# Side-chain changes in a nanobody against bacterial glutaredoxin 2

The site on bacterial glutaredoxin 2 poses a mixed chemical problem. A helix displays aromatic rings beside an arginine and a glutamate, with a strand on one side and the chain's polar end on the other. A binder has to cover nonpolar surface while accommodating charges of both signs.

Target sequence: MKILYFKNDKCSVCEAMLPKIKKVADDYNIDFEVIDVIKNPEIAGQNLVLTVPTVLFVDNGTELTRFARNFSVSEIVSFIERYLEFVNN

Starting nanobody (VHH): QVQLQESGGGLVQPGGSLRLSCAASGDVSYFLYVGWYRQSPGKQRELVATIRRNGNTDHVYSVKGRFTISRENAKNAWYLQMNSLKPEDTGVYYCHASDLFGNDSWGQGTQVTVSS

Every structure and binding outcome described here is computed, not measured. Residues are numbered sequentially along each chain, without an antibody numbering scheme.

In the starting model, the nanobody's Tyr30 and Leu32 (CDR1) and Arg53 (CDR2) gather around the target's Phe86. Also in CDR2, Arg52 forms a salt bridge with target Glu85, and Asn54 hydrogen-bonds to target Asn89. In CDR3, Leu100 lies against the helix and Phe101 reaches the strand. Each variant changes the nanobody and is compared with the parent sequence, the best design up to that point.

## Leu100→Ser and Phe101→Val

Leu100→Ser with Phe101→Val gives a much poorer predicted binder, with no reliable pose. In the parent sequence, Leu100 touches the target's Phe79, Arg82, Tyr83 and Phe86, while Phe101 covers Thr65 and Phe79. Shrinking both probably removes too much nonpolar contact.

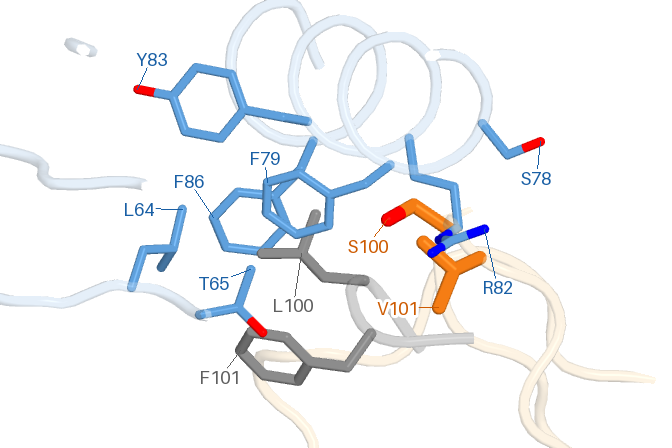
Leu100→Ser and Phe101→Val, overlaid on the parent pose near target Phe79, Arg82, Tyr83 and Phe86, with old side chains gray, new ones orange and target residues blue. These views use one predicted model apiece and draw its polar contacts as dashes; the text goes by what most predictions agree on, which may be fewer bonds.

## Tyr30→Trp, Leu32→Pro, Arg52→Ala and Asn54→Leu

Combining Tyr30→Trp, Leu32→Pro, Arg52→Ala and Asn54→Leu makes a far poorer predicted binder. The original residues pack on the target's Arg82 and Phe86 and bond to its Glu85 and Asn89. The variant cannot be placed confidently, and no single change can be blamed.

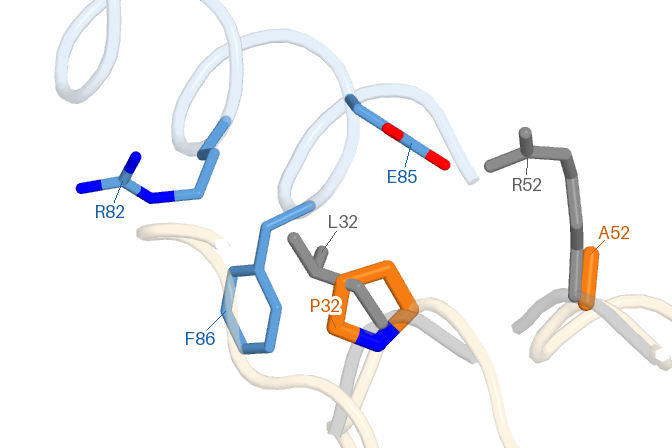
Leu32→Pro and Arg52→Ala, overlaid on the parent pose beside target Arg82, Glu85 and Phe86.

## Arg52→Tyr

Arg52→Tyr leaves predicted binding about the same, and the parent sequence stays. The salt bridge to target Glu85 gives way to a glancing contact. That charge pair apparently contributes little, as is common when water competes for both partners.

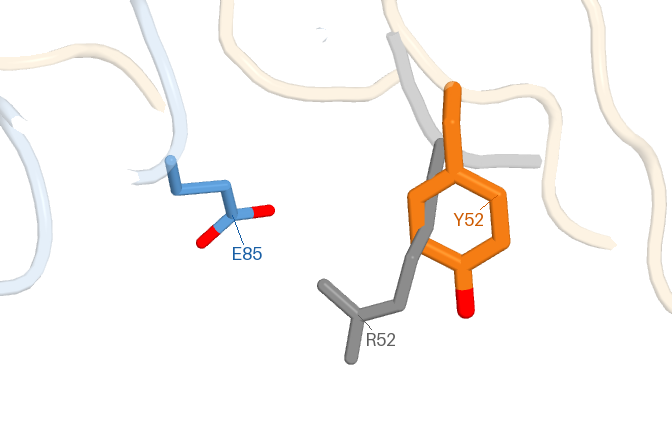
Arg52→Tyr next to target Glu85.

## Arg53→Ser and Phe101→Ser

With Arg53→Ser and Phe101→Ser, the nanobody is a much poorer predicted binder and has no dependable pose. Serine is probably too short to replace either Arg53 against target Phe86 or Phe101 against target Thr65 and Phe79, though the two effects are not separated.

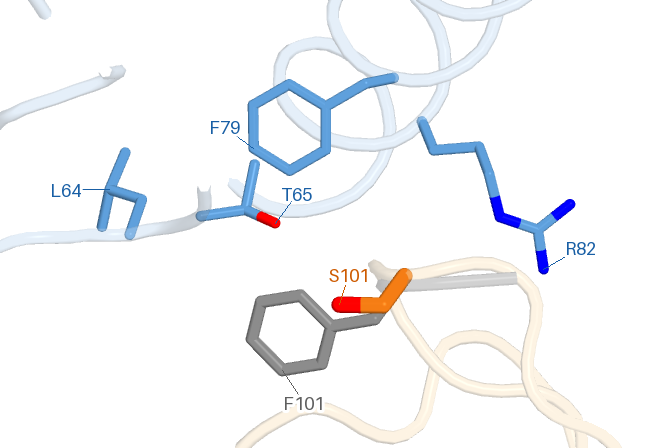
Phe101→Ser near target Leu64, Thr65, Phe79 and Arg82.

## Ser29→Asn, Arg53→Lys, Asp99→Gln and Gly102→Arg

The variant carrying Ser29→Asn, Arg53→Lys, Asp99→Gln and Gly102→Arg is a far poorer predicted binder, with an uncertain placement. Of the original residues, only Arg53 packs substantially, against target Phe86. Ser29 grazes that ring, and Asp99 and Gly102 graze target Arg82. Added positive charge near Arg82 may be unfavorable, but the cause is unresolved.

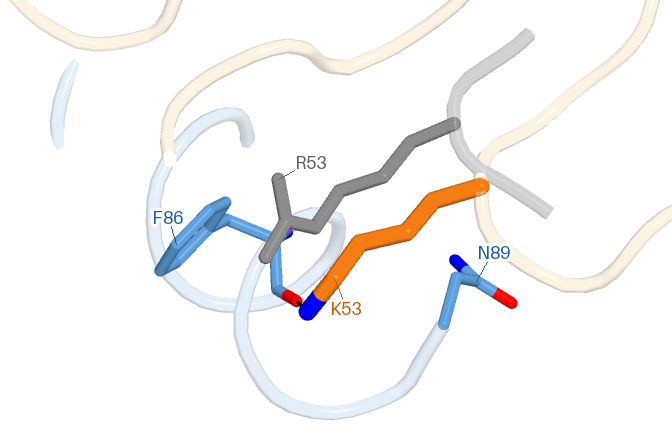
Arg53→Lys beside target Phe86 and Asn89.

## Arg52→Lys and Gly102→Arg

Arg52→Lys with Gly102→Arg yields a better predicted binder, which becomes the parent sequence. Lys52 gives up the salt bridge to target Glu85 and only brushes Asn89, while Arg102 packs against target Arg82 despite their like charges.

Elsewhere, Tyr30 reaches target Leu64, Asn54 gains a backbone hydrogen bond with target Asn89, and Ser98 bonds to target Arg82 as Leu100 loses its backbone bond there. The gain may reflect this wider adjustment and cannot be assigned to either change.

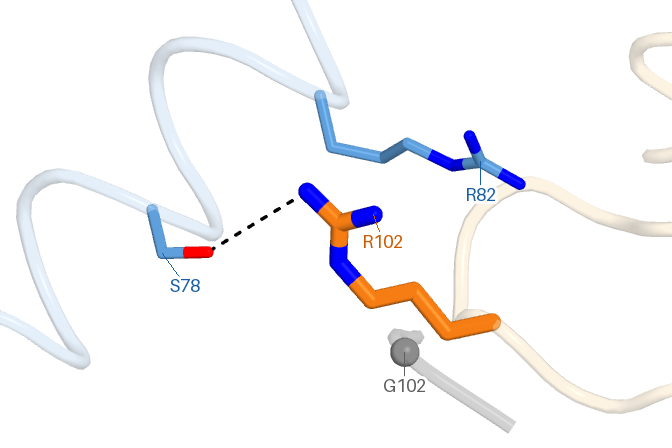
Gly102→Arg near target Ser78 and Arg82.

## Tyr30→Lys

Tyr30→Lys produces a much poorer predicted binder, for which no pose is convincing. The tyrosine spans the target's Leu64 and Phe86, and a flexible, charged lysine is probably a weak substitute between these nonpolar side chains.

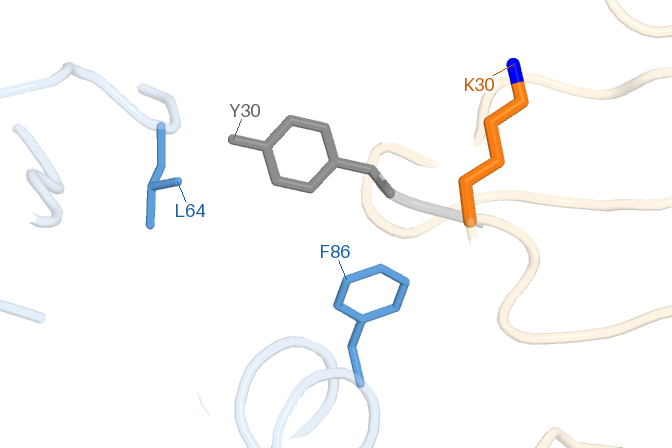
Tyr30→Lys beside target Leu64 and Phe86.

## Arg53→Phe

After Arg53→Phe, the design is a far poorer predicted binder. Arg53 packs on the target's Phe86 and Asn89 and hydrogen-bonds to the Phe86 backbone, whereas phenylalanine merely skims Asn89. Asn54 also loses its backbone bond to that target residue, although Leu32 gains one. The position seems to need a long, flexible side chain with a polar tip.

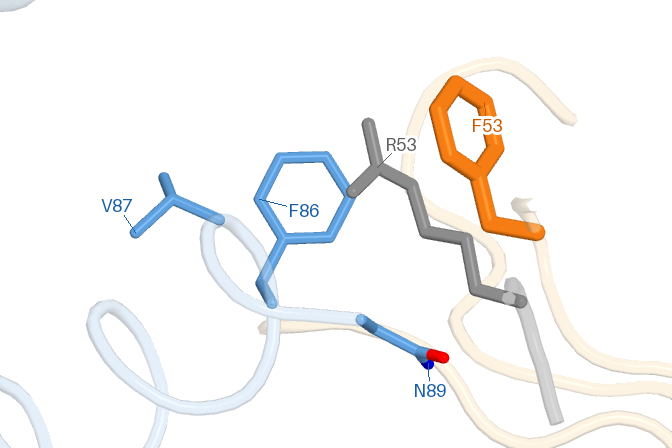
Arg53→Phe near target Phe86, Val87 and Asn89.

## Phe101→Trp

Phe101→Trp makes a better predicted binder and is carried forward. Phenylalanine touches the target's Leu64, Thr65 and Phe79; tryptophan concentrates on Leu64, packing against it and hydrogen-bonding to its backbone. The indole NH, which phenylalanine lacks, plausibly explains the advantage. Leu100 also gains contact with target Leu64, and Lys52 with target Asn89.

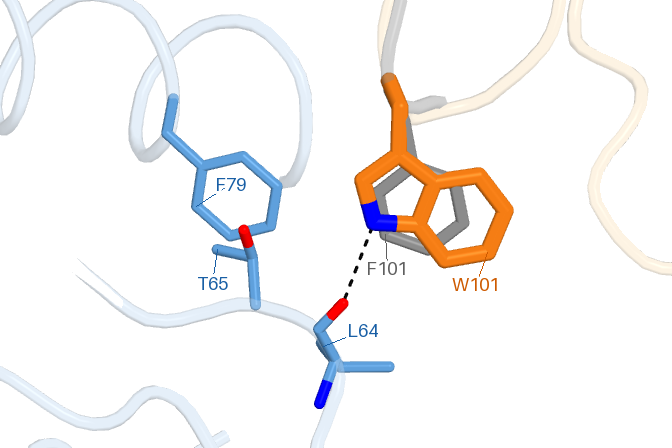
Phe101→Trp beside target Leu64, Thr65 and Phe79.

## Tyr33→Ser and Asn54→Arg

Together, Tyr33→Ser and Asn54→Arg give a comparable predicted binder and are not retained. In CDR1, serine loses the packing and hydrogen bond that Tyr33 makes with target Glu85. Arg54 keeps the contacts with target Asn89 and, along with Arg53, bonds to the backbone of target Val87. Leu100 regains its backbone bond to target Arg82. Gains may offset losses, or neither may matter much.

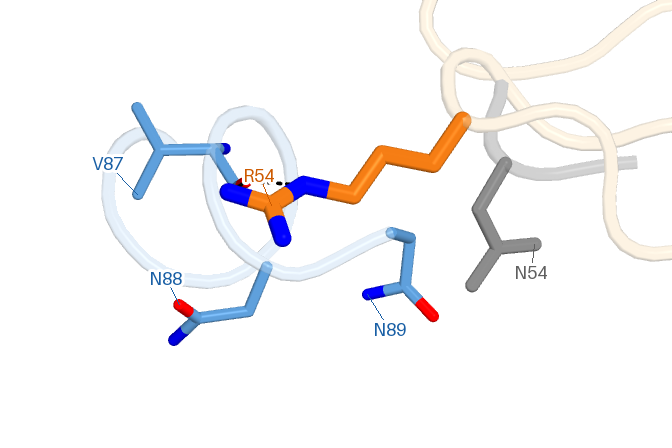
Asn54→Arg near target Val87, Asn88 and Asn89.

## Tyr33→Asn

On its own, Tyr33→Asn is a much poorer predicted binder, lacking a trustworthy pose. The tyrosine's contacts with target Glu85 are at stake, but the preceding variant loses them without penalty. Their loss is therefore an incomplete explanation, and neighboring residues may matter.

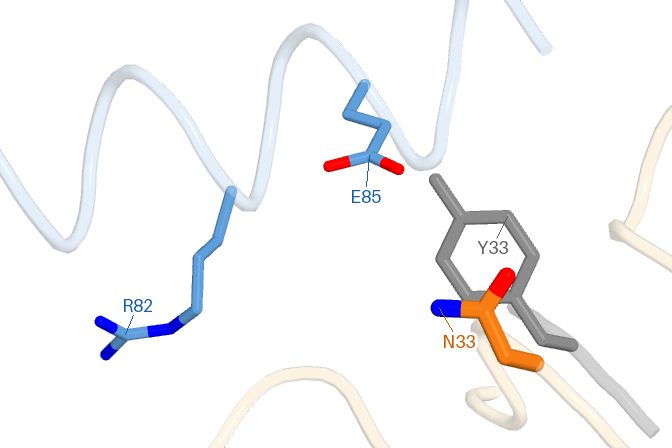
Tyr33→Asn near target Arg82 and Glu85.

## Tyr30→Leu and Ser98→Gly

A far poorer predicted binder results from Tyr30→Leu with Ser98→Gly, and its position on the target is unclear. Leucine may not span the target's Leu64 and Phe86 as the ring does, and glycine has no hydroxyl to replace the CDR3 serine's bond with target Arg82. Either could be responsible.

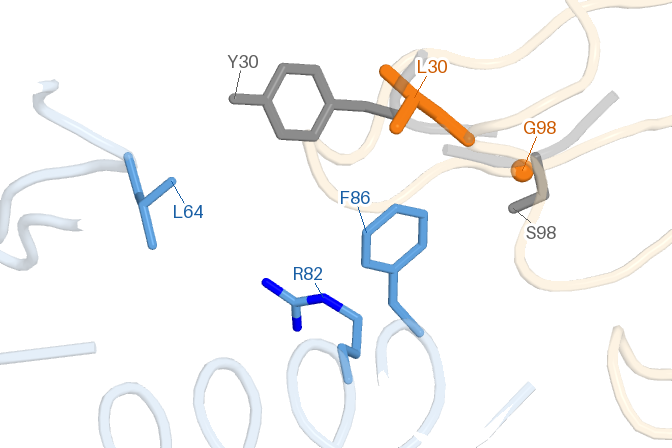
Tyr30→Leu and Ser98→Gly near target Leu64, Arg82 and Phe86.

## Asn54→Arg

Asn54→Arg alone is neither a better nor a poorer predicted binder, so the parent sequence stands. Arginine preserves the backbone bond with target Asn89, touches Asn88 and bonds to the Val87 backbone. Lys52 and Arg53 also gain hydrogen bonds in this region. Extra polar contacts at a chain end may do little more than replace water.

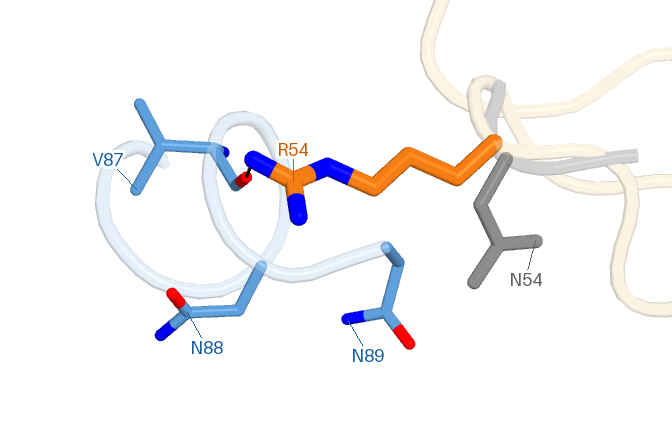
Asn54→Arg alongside target Val87, Asn88 and Asn89.

## Leu32→Trp

Leu32→Trp gives a much poorer predicted binder that settles into no clear pose. Leucine fits against the target's Arg82, Glu85 and Phe86, and the bulkier indole probably crowds this stretch of helix.

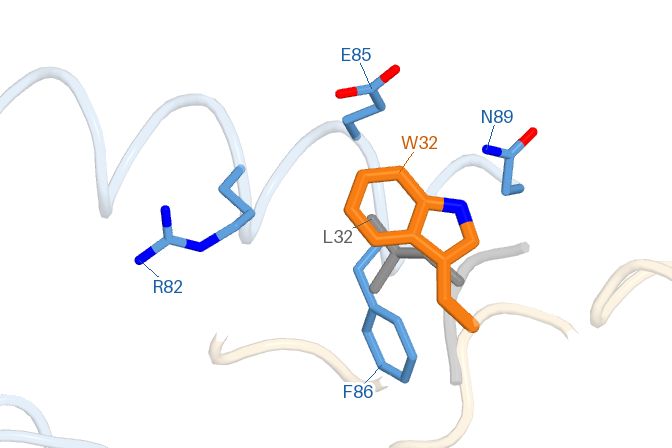
Leu32→Trp near target Arg82, Glu85, Phe86 and Asn89.

## Ser29→Thr and Arg53→Lys

Ser29→Thr with Arg53→Lys is a roughly equivalent predicted binder and is not adopted. Threonine, like serine, has only slight contact with target Phe86. Lys53 packs on the target's Phe86 and Asn89 without the arginine's hydrogen bonds, suggesting that the long, flexible chain matters more than those bonds.

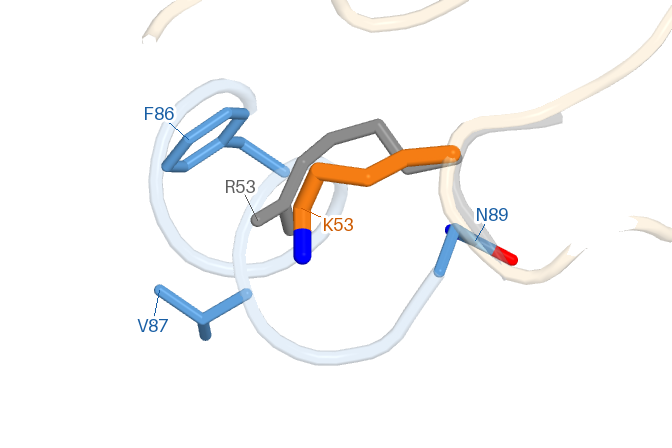
Arg53→Lys near target Phe86, Val87 and Asn89.

## Val28→Thr, Tyr33→Asn, Asn54→Ser and Ser98→Asp

Val28→Thr, Tyr33→Asn, Asn54→Ser and Ser98→Asp together make a better predicted binder, the new parent sequence. Asp98 turns a hydrogen bond with target Arg82 into a salt bridge, and Leu100 recovers its backbone bond there. Asn33 leaves target Glu85 to bond with target Asn89, whose backbone also bonds to Ser54. Arg53 gains a backbone bond to the same residue. Position 28 makes no lasting contact before or after.

An acid near both target Arg82 and the nanobody's Arg102 is chemically sensible, but its contribution is not isolated. Tyr33→Asn, harmful alone, evidently depends on its context.

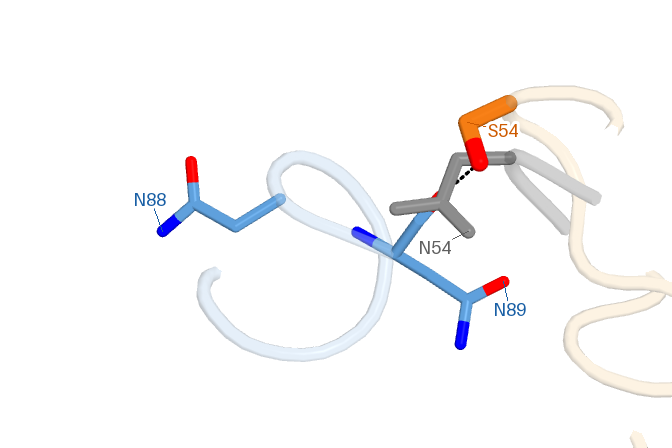
Asn54→Ser beside target Asn88 and Asn89.

## Tyr30→Thr

With Tyr30→Thr, the design is a far poorer predicted binder, and the change is dropped. Threonine still touches target Phe86 but no longer reaches Leu64. Asn33, Lys52 and Arg53 lose contacts with target Asn89, while Trp101 gains target Phe79 and Arg102 gains target Ser78. This pattern suggests that the binder shifts once the ring is gone.

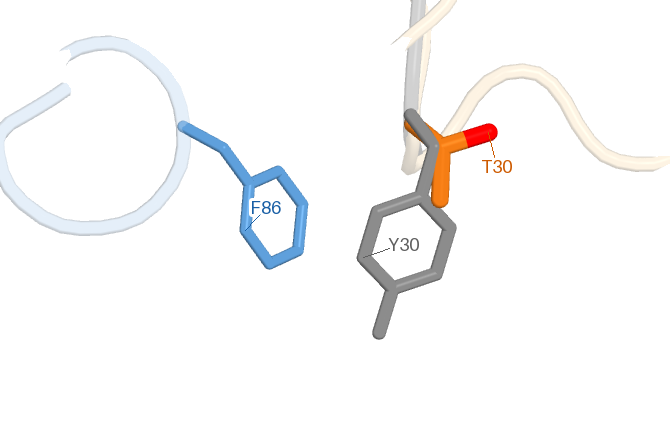
Tyr30→Thr beside target Phe86, with the parent overlaid on the new pose.

## The resulting design

The best design carries Val28→Thr, Tyr33→Asn, Arg52→Lys, Asn54→Ser, Ser98→Asp, Phe101→Trp and Gly102→Arg. It is a far better predicted binder than the starting nanobody, and its interface is modelled with confidence.

Final sequence: QVQLQESGGGLVQPGGSLRLSCAASGDTSYFLNVGWYRQSPGKQRELVATIKRSGNTDHVYSVKGRFTISRENAKNAWYLQMNSLKPEDTGVYYCHADDLWRNDSWGQGTQVTVSS

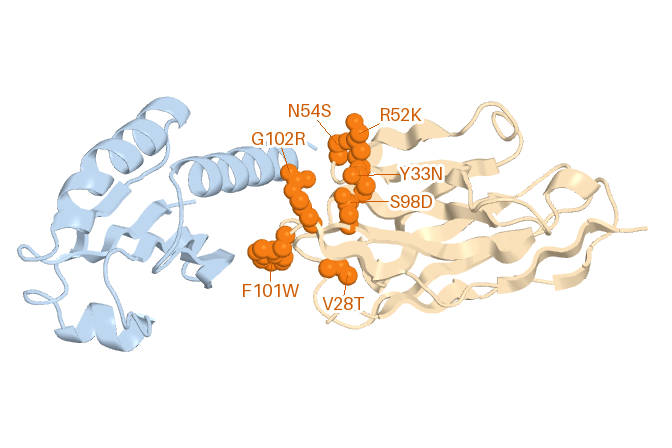
The final complex, with the target pale blue, the nanobody pale orange and side chains that differ from the start as orange spheres.

## What the target asks of a binder

The predictions favor nonpolar coverage of the target's Leu64, Phe79 and Phe86. On the nanobody, this means tyrosine at 30 to span strand and helix, leucine at 32 and 100 against the helix, and tryptophan at 101 to pack and hydrogen-bond at Leu64. Position 53 suits a long, flexible arginine or lysine beside target Phe86.

Around that core, the best model places Asp98 and Arg102 at target Arg82, and the small polar Asn33 and Ser54 at target Asn89, although these are supported only in combination. A salt bridge from position 52 to target Glu85 appears dispensable.

The predictions argue against replacing the nanobody's Tyr30 with a charged or small residue, putting a bulky ring at 32 or phenylalanine at 53, shrinking 100 and 101 together, or introducing Asn33 alone. Additional hydrogen bonds to the target's chain end do not by themselves improve predicted binding.